The target is a FABP family protein from Actinomycetota, possibly one domain of it: MPDGHPLAALAATWRGAGEGEYPTIADFAYTEELVIAPVPDRPLAHWRSTTRDAATGEPRHAESGFLRATTHGLELVVAHGFGIVEAAAGSFDGGVLALRSRGLLRTASAKQVDEVERRYELDGETLRYAIAMAAVGVPLTHHLRAELRRA

The starting design is a 73-residue minibinder: DDEDEYTPPEMREMLEEDAEFLEEELEYLERRLEAARASGSSSSAEIAELRAFIRQDQAALEVVRALLAKLDQ

The predicted pose of the binder on its target:
Amino acid sequence: MPDGHPLAALAATWRGAGEGEYPTIADFAYTEELVIAPVPDRPLAHWRSTTRDAATGEPRHAESGFLRATTHGLELVVAHGFGIVEAAAGSFDGGVLALRSRGLLRTASAKQVDEVERRYELDGETLRYAIAMAAVGVPLTHHLRAELRRA
Amino acid sequence: DDEDEYTPPEMREMLEEDAEFLEEELEYLERRLEAARASGSSSSAEIAELRAFIRQDQAALEVVRALLAKLDQ
């Protein structure tokens, strides 16, 4: 299963640290656990991420859903703990997972997020990413970067 | 760019798929948790991790269901 699965290269529990910034908030540092767990005999994987403040250890963010391989590329659908579902499409080529949101729905109390772009670069035992976001009147702007290692 | 956005019907379908996926995952995790507790040999860390995954997926499913209800309005 793992070798033949279309998402096998991404399969791991990934752990590490990242930094966040955005024009409307103070800079912060976090730790992260990202689980990508392929489902046997289906072209999809569980996608689960949690982050915690690097200084205090308190929870900051969580997202849960799936990453699916199709004949036309990849789809990520995740629910964020702050009341948003993100549906994104993209590709995994040359060790790079690139995703752009194509749908964002939010609950009434959630912040307005207009666009999310995600780029994950796989290099052996390391997964590095950057995430940009358009939100709360700010155009698409860098938000998060991290370096994770295969646990 | 705008032409690549998912339509409301497409978003509904994706939300329904996400709900089904989360429900299946929760059933699997609940069975694992029950087995781990029954075995007596599973570590407290393993049990705590399973409970945390369950809580995270339950919260995710609540968000998905709230948005599905909103689309019905």

The site lies mostly on the target's β-strands. Target F66, V77, V85, A87 and L105 offer a hydrophobic surface, while H46, R48 and S64 form a polar patch. The binder covers these with an N-terminal loop and two helices. All structures and outcomes here are computed predictions, and none comes from an assay. Each design makes one change to the incumbent, the best design so far, and is compared with it.

The first design makes E25L in helix 1, replacing a glutamate that hydrogen-bonds to target H46 and forms a salt bridge with R48. The predicted verdict is essentially unchanged binding, so the starting design stays. Leucine packs against H46 without either polar bond, which suggests those bonds bring little net benefit.

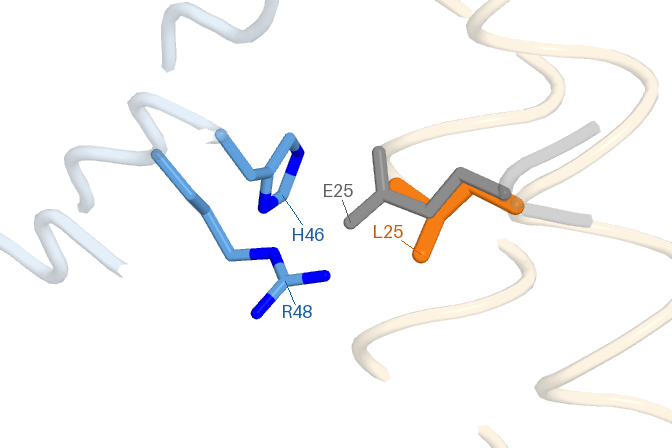
E25L beside target H46 and R48, with the old side chain gray, the new one orange and target residues blue. Here and below, any dashes link polar atoms that lie close in one sampled model; the description keeps to bonds found in a majority of the models.

Y6D changes a loop tyrosine that rests against target A87 and R102 and shares a backbone hydrogen bond with R102. Assuming the binder acquires it, the complex is expected to be far less stable, and Y6 stays. No reliable bound pose emerges. A short, charged aspartate probably cannot replace the ring's broad packing surface, even with an arginine nearby.

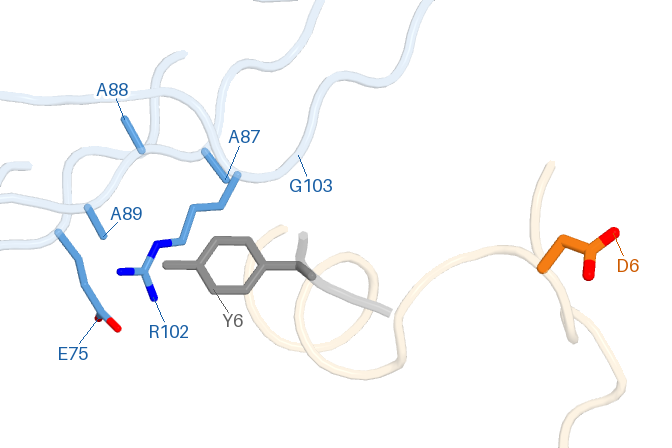
Y6D, overlaid on the earlier pose, near target A87 and R102.

F53Y adds a hydroxyl to a helix 2 ring that lies against target R48. The variant's predicted affinity increases, and it becomes the incumbent. Tyrosine keeps the R48 contact and adds a hydrogen bond to target E33, the likely source of the gain.

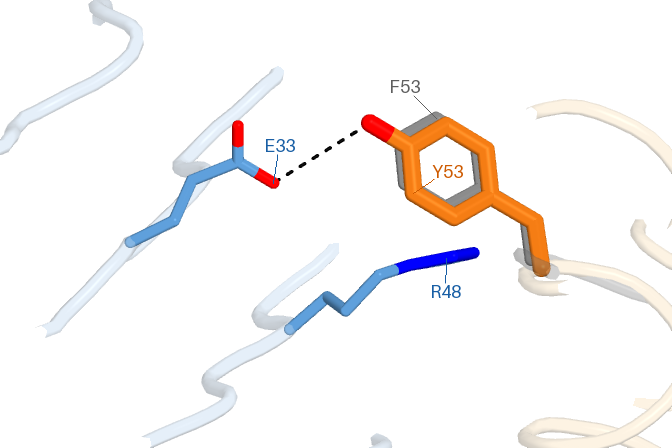
F53Y with target E33 and R48.

Y6P puts proline in place of the tyrosine touching target A87 and R102. The computed verdict is greatly reduced binding, and the change is dropped. The binder cannot be placed with confidence. Proline lacks both the aromatic ring and a backbone NH, so it may disrupt backbone pairing as well as packing.

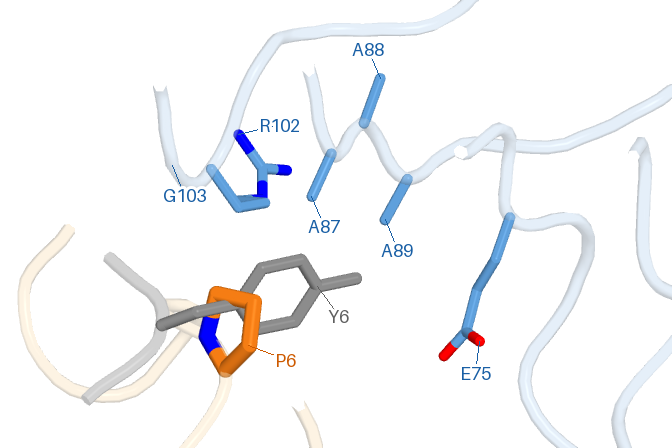
Y6P near target A87, R102 and G103.

Y6Q offers a neutral, flexible side chain for the same contacts with target A87 and R102. With this change, the modelled complex is far less stable, so the incumbent stands. Again there is no dependable pose. Glutamine has neither aspartate's charge nor proline's backbone restrictions, which points to the missing tyrosine side chain as the common problem.

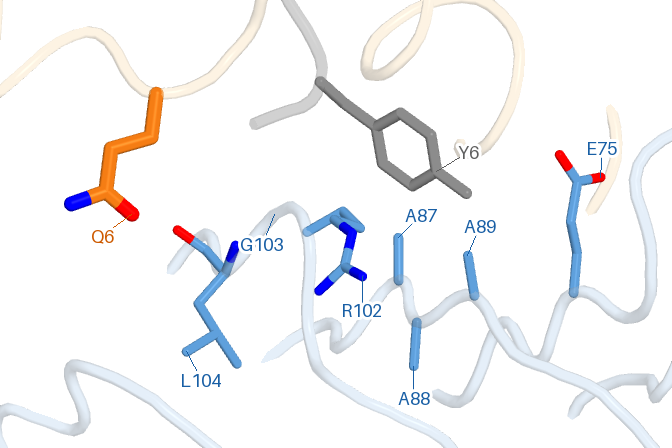
Y6Q, overlaid on the earlier pose, near target A87 and R102.

Y53K replaces the tyrosine that bonds to target E33 and leans on R48. Predicted affinity decreases, and Y53 is retained. Lysine still touches R48, but brings a positive charge close to it and loses the E33 bond, both plausible costs. Helix 1 contacts also shift: binder L22 gains target F66, while binder E17 loses it and binder F21 loses target H46 and G65.

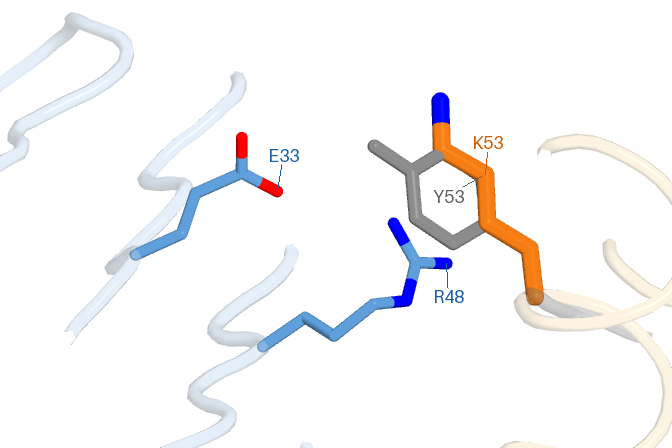
Y53K with target E33 and R48.

L67V shortens a helix 2 residue that contacts target V85, L105, R106 and T107. The predicted verdict is improved binding, and V67 joins Y53 in the incumbent. Valine keeps all of those partners but T107. Elsewhere, binder F21 trades target H46 for R42 and binder L22 reaches target F66, while binder M14 and E17 lose target V77 and F66, respectively. The smaller side chain may let the helices settle differently, though no single contact explains the gain.

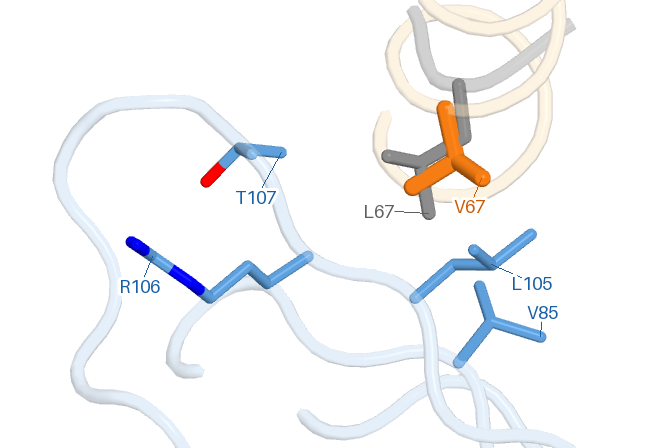
L67V against target V85, L105, R106 and T107.

E25A removes a glutamate that, in this incumbent, only grazes target H46 and R48. Assuming the binder acquires it, the complex is predicted to be more stable, and the change is carried forward. Alanine only brushes target H46 and F66, but bonds appear elsewhere: binder M14 and D18 engage target R68, and binder Q56 bonds to target S64. A small residue may allow closer seating. That would fit leucine's lack of benefit, although leucine was tried in a different background.

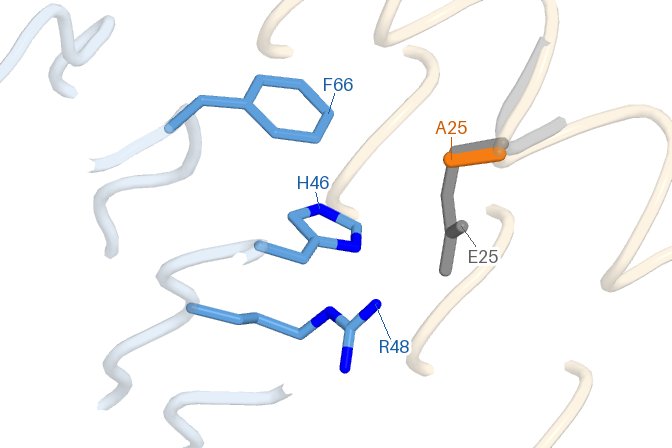
E25A near target H46, R48 and F66.

E17D shortens a helix 1 acid that forms a salt bridge with target R68. Predicted affinity is maintained, and the incumbent keeps E17. Aspartate hardly reaches R68, so this bridge seems dispensable, perhaps because binder D18 also pairs with that arginine.

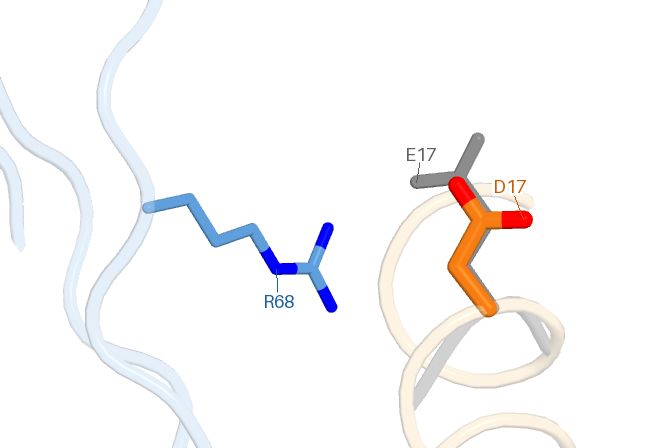
E17D beside target R68.

V63I enlarges a helix 2 side chain sitting against target A79 and G83. The computed verdict is about the same binding, and V63 stays. Isoleucine keeps both contacts and adds target G81, so the extra carbon apparently fits without contributing much.

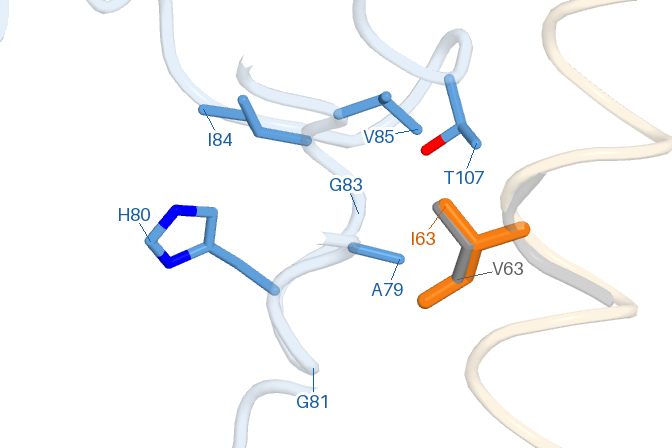
V63I near target A79, G81 and G83.

K70R changes a helix 2 lysine that hydrogen-bonds to the backbone of target R106. With arginine, the complex is expected to be about as stable as before, and the change is not adopted. The new side chain bonds to the backbones of target R106 and T107 and lies against T107 and A108. The cost of ordering a long side chain may offset these additions.

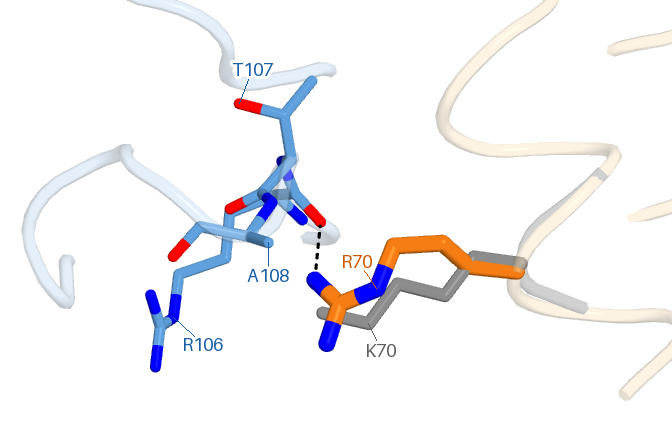
K70R with target R106, T107 and A108.

F21A removes a helix 1 ring that packs against target R42, L44 and F66. The variant's modelled affinity holds roughly level, leaving the incumbent in place. Alanine retains only F66, and the bonds from binder M14 and D18 to target R68 disappear. The contacts do not explain why these losses cost so little.

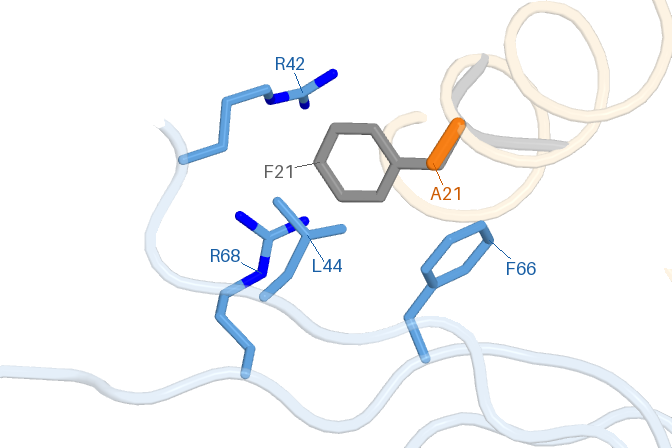
F21A with target R42, L44, F66 and R68.

E5R reverses the charge of a loop residue that touches target R102 and bonds to the backbone of G103. The predicted verdict is unchanged binding, and E5 remains. Arginine loses the bond and only skims R102, suggesting that this position matters much less than neighbouring binder Y6.

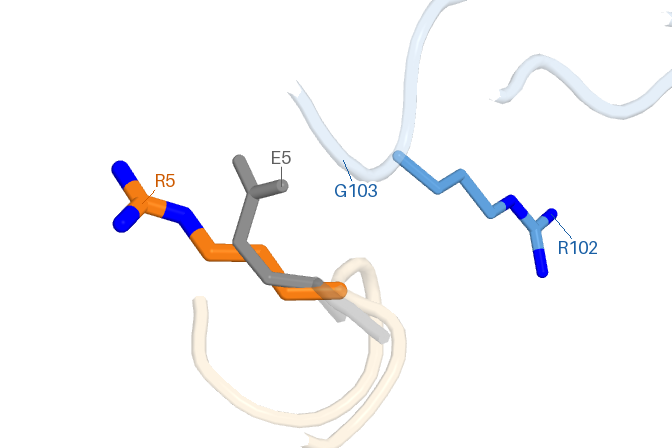
E5R near target R102 and G103.

D4G removes a loop side chain in marginal contact with target R102. Assuming the binder acquires it, the modelled complex is about equally stable, so the incumbent stands. Glycine's contact is just as faint, and there was probably little to lose.

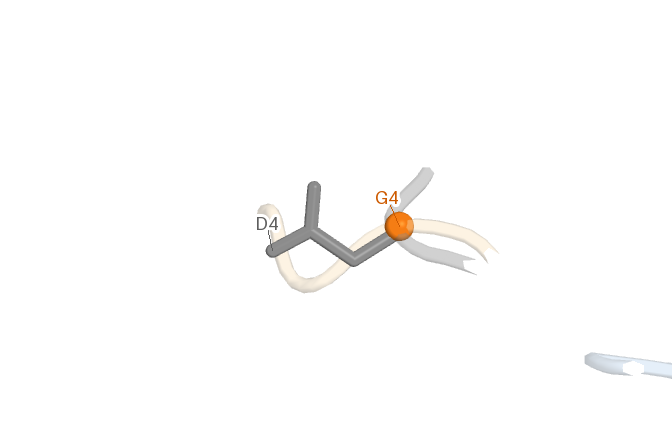
D4G, with no target residue close enough to draw.

Q56K replaces a helix 2 glutamine that packs against target R48 and A62 and hydrogen-bonds to S64 and the backbones of S49 and E63. Predicted affinity falls sharply, and Q56 is kept. Lysine exchanges that network for a bond to target T50. Binder A60 gains contact with target S64, but binder Y53 loses its bond to target E33. An amide both donates and accepts hydrogen bonds, whereas lysine only donates, and its charge probably sits poorly near R48.

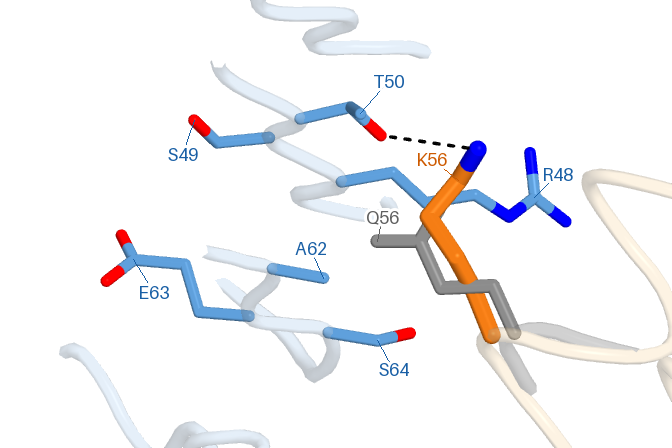
Q56K among target R48, S49, T50, A62, E63 and S64.

D1S changes the binder's first residue, which has no persistent target contact. The computed verdict is essentially unchanged binding, and D1 stays. Serine makes only glancing contact with target R102, consistent with a terminus that contributes little.

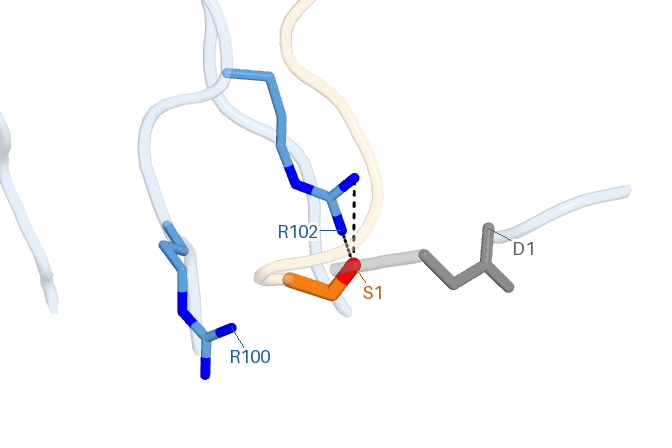
D1S near target R100 and R102, with the old binder overlaid on the new pose.

D57Q replaces a helix 2 aspartate that hydrogen-bonds to target H46 and S64 and forms a salt bridge with R48. With glutamine there, the complex is predicted to be far less stable, and the change is discarded. No trustworthy pose is available to show new contacts. The polar patch likely depends on aspartate's charge, its short reach or both.

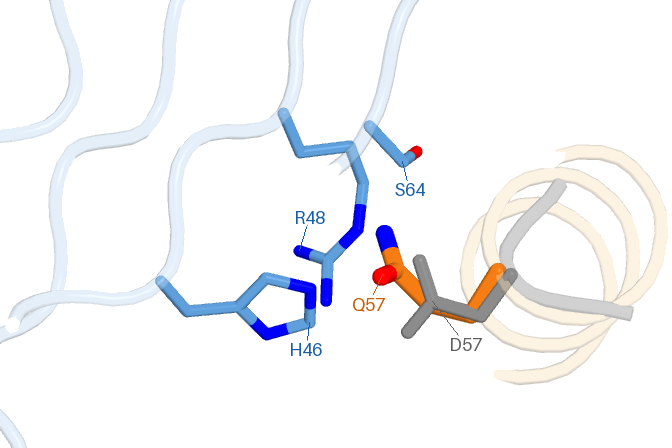
D57Q, overlaid on the earlier pose, with target H46, R48 and S64.

D4I puts a hydrophobic residue in place of the loop aspartate that grazes target R102. Predicted affinity is maintained, and the incumbent is unchanged. Isoleucine also scarcely meets R102. Together with the glycine result, this suggests a position largely indifferent to its side chain.

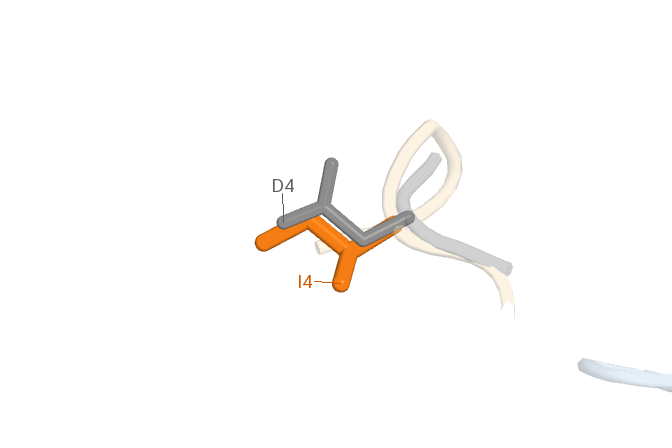
D4I, with no target residue close enough to draw.

The best design carries E25A, F53Y and L67V, has a confidently modelled interface, and is predicted to bind far better than the start: DDEDEYTPPEMREMLEEDAEFLEEALEYLERRLEAARASGSSSSAEIAELRAYIRQDQAALEVVRAVLAKLDQ

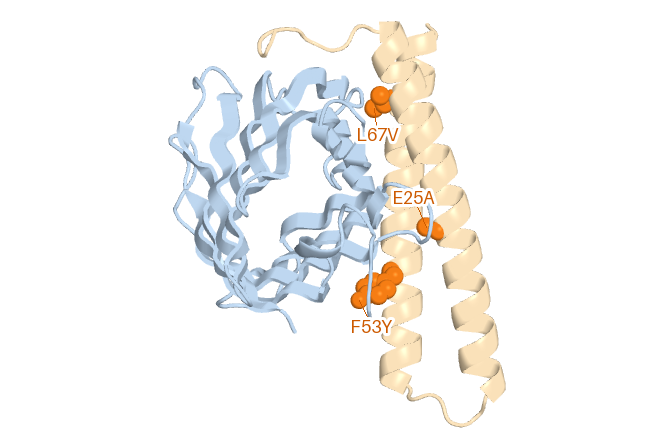
The final complex, with the target pale blue, the binder pale orange and the changed side chains A25, Y53 and V67 as orange spheres.

The predictions favor a binder anchored by Y6, Q56 and D57. Position 6 wants tyrosine lying against target A87 and R102, with its backbone paired to R102. Positions 56 and 57 want a neutral amide and a short acid to satisfy the polar patch around target H46, R48 and S64. Beside them, tyrosine at 53 supplies both a ring for target R48 and a hydroxyl for target E33. Smaller side chains are favored at two other binder positions: alanine at 25, and valine at 67 against target V85 and L105.

The changes to avoid are aspartate, proline or glutamine at binder position 6, lysine at 53 or 56 near target R48, and glutamine at 57. Binder positions 1, 4, 5, 17, 21, 63 and 70 each tolerate the changes tried, one at a time, and the extra contacts made at 63 and 70 bring no predicted gain in binding.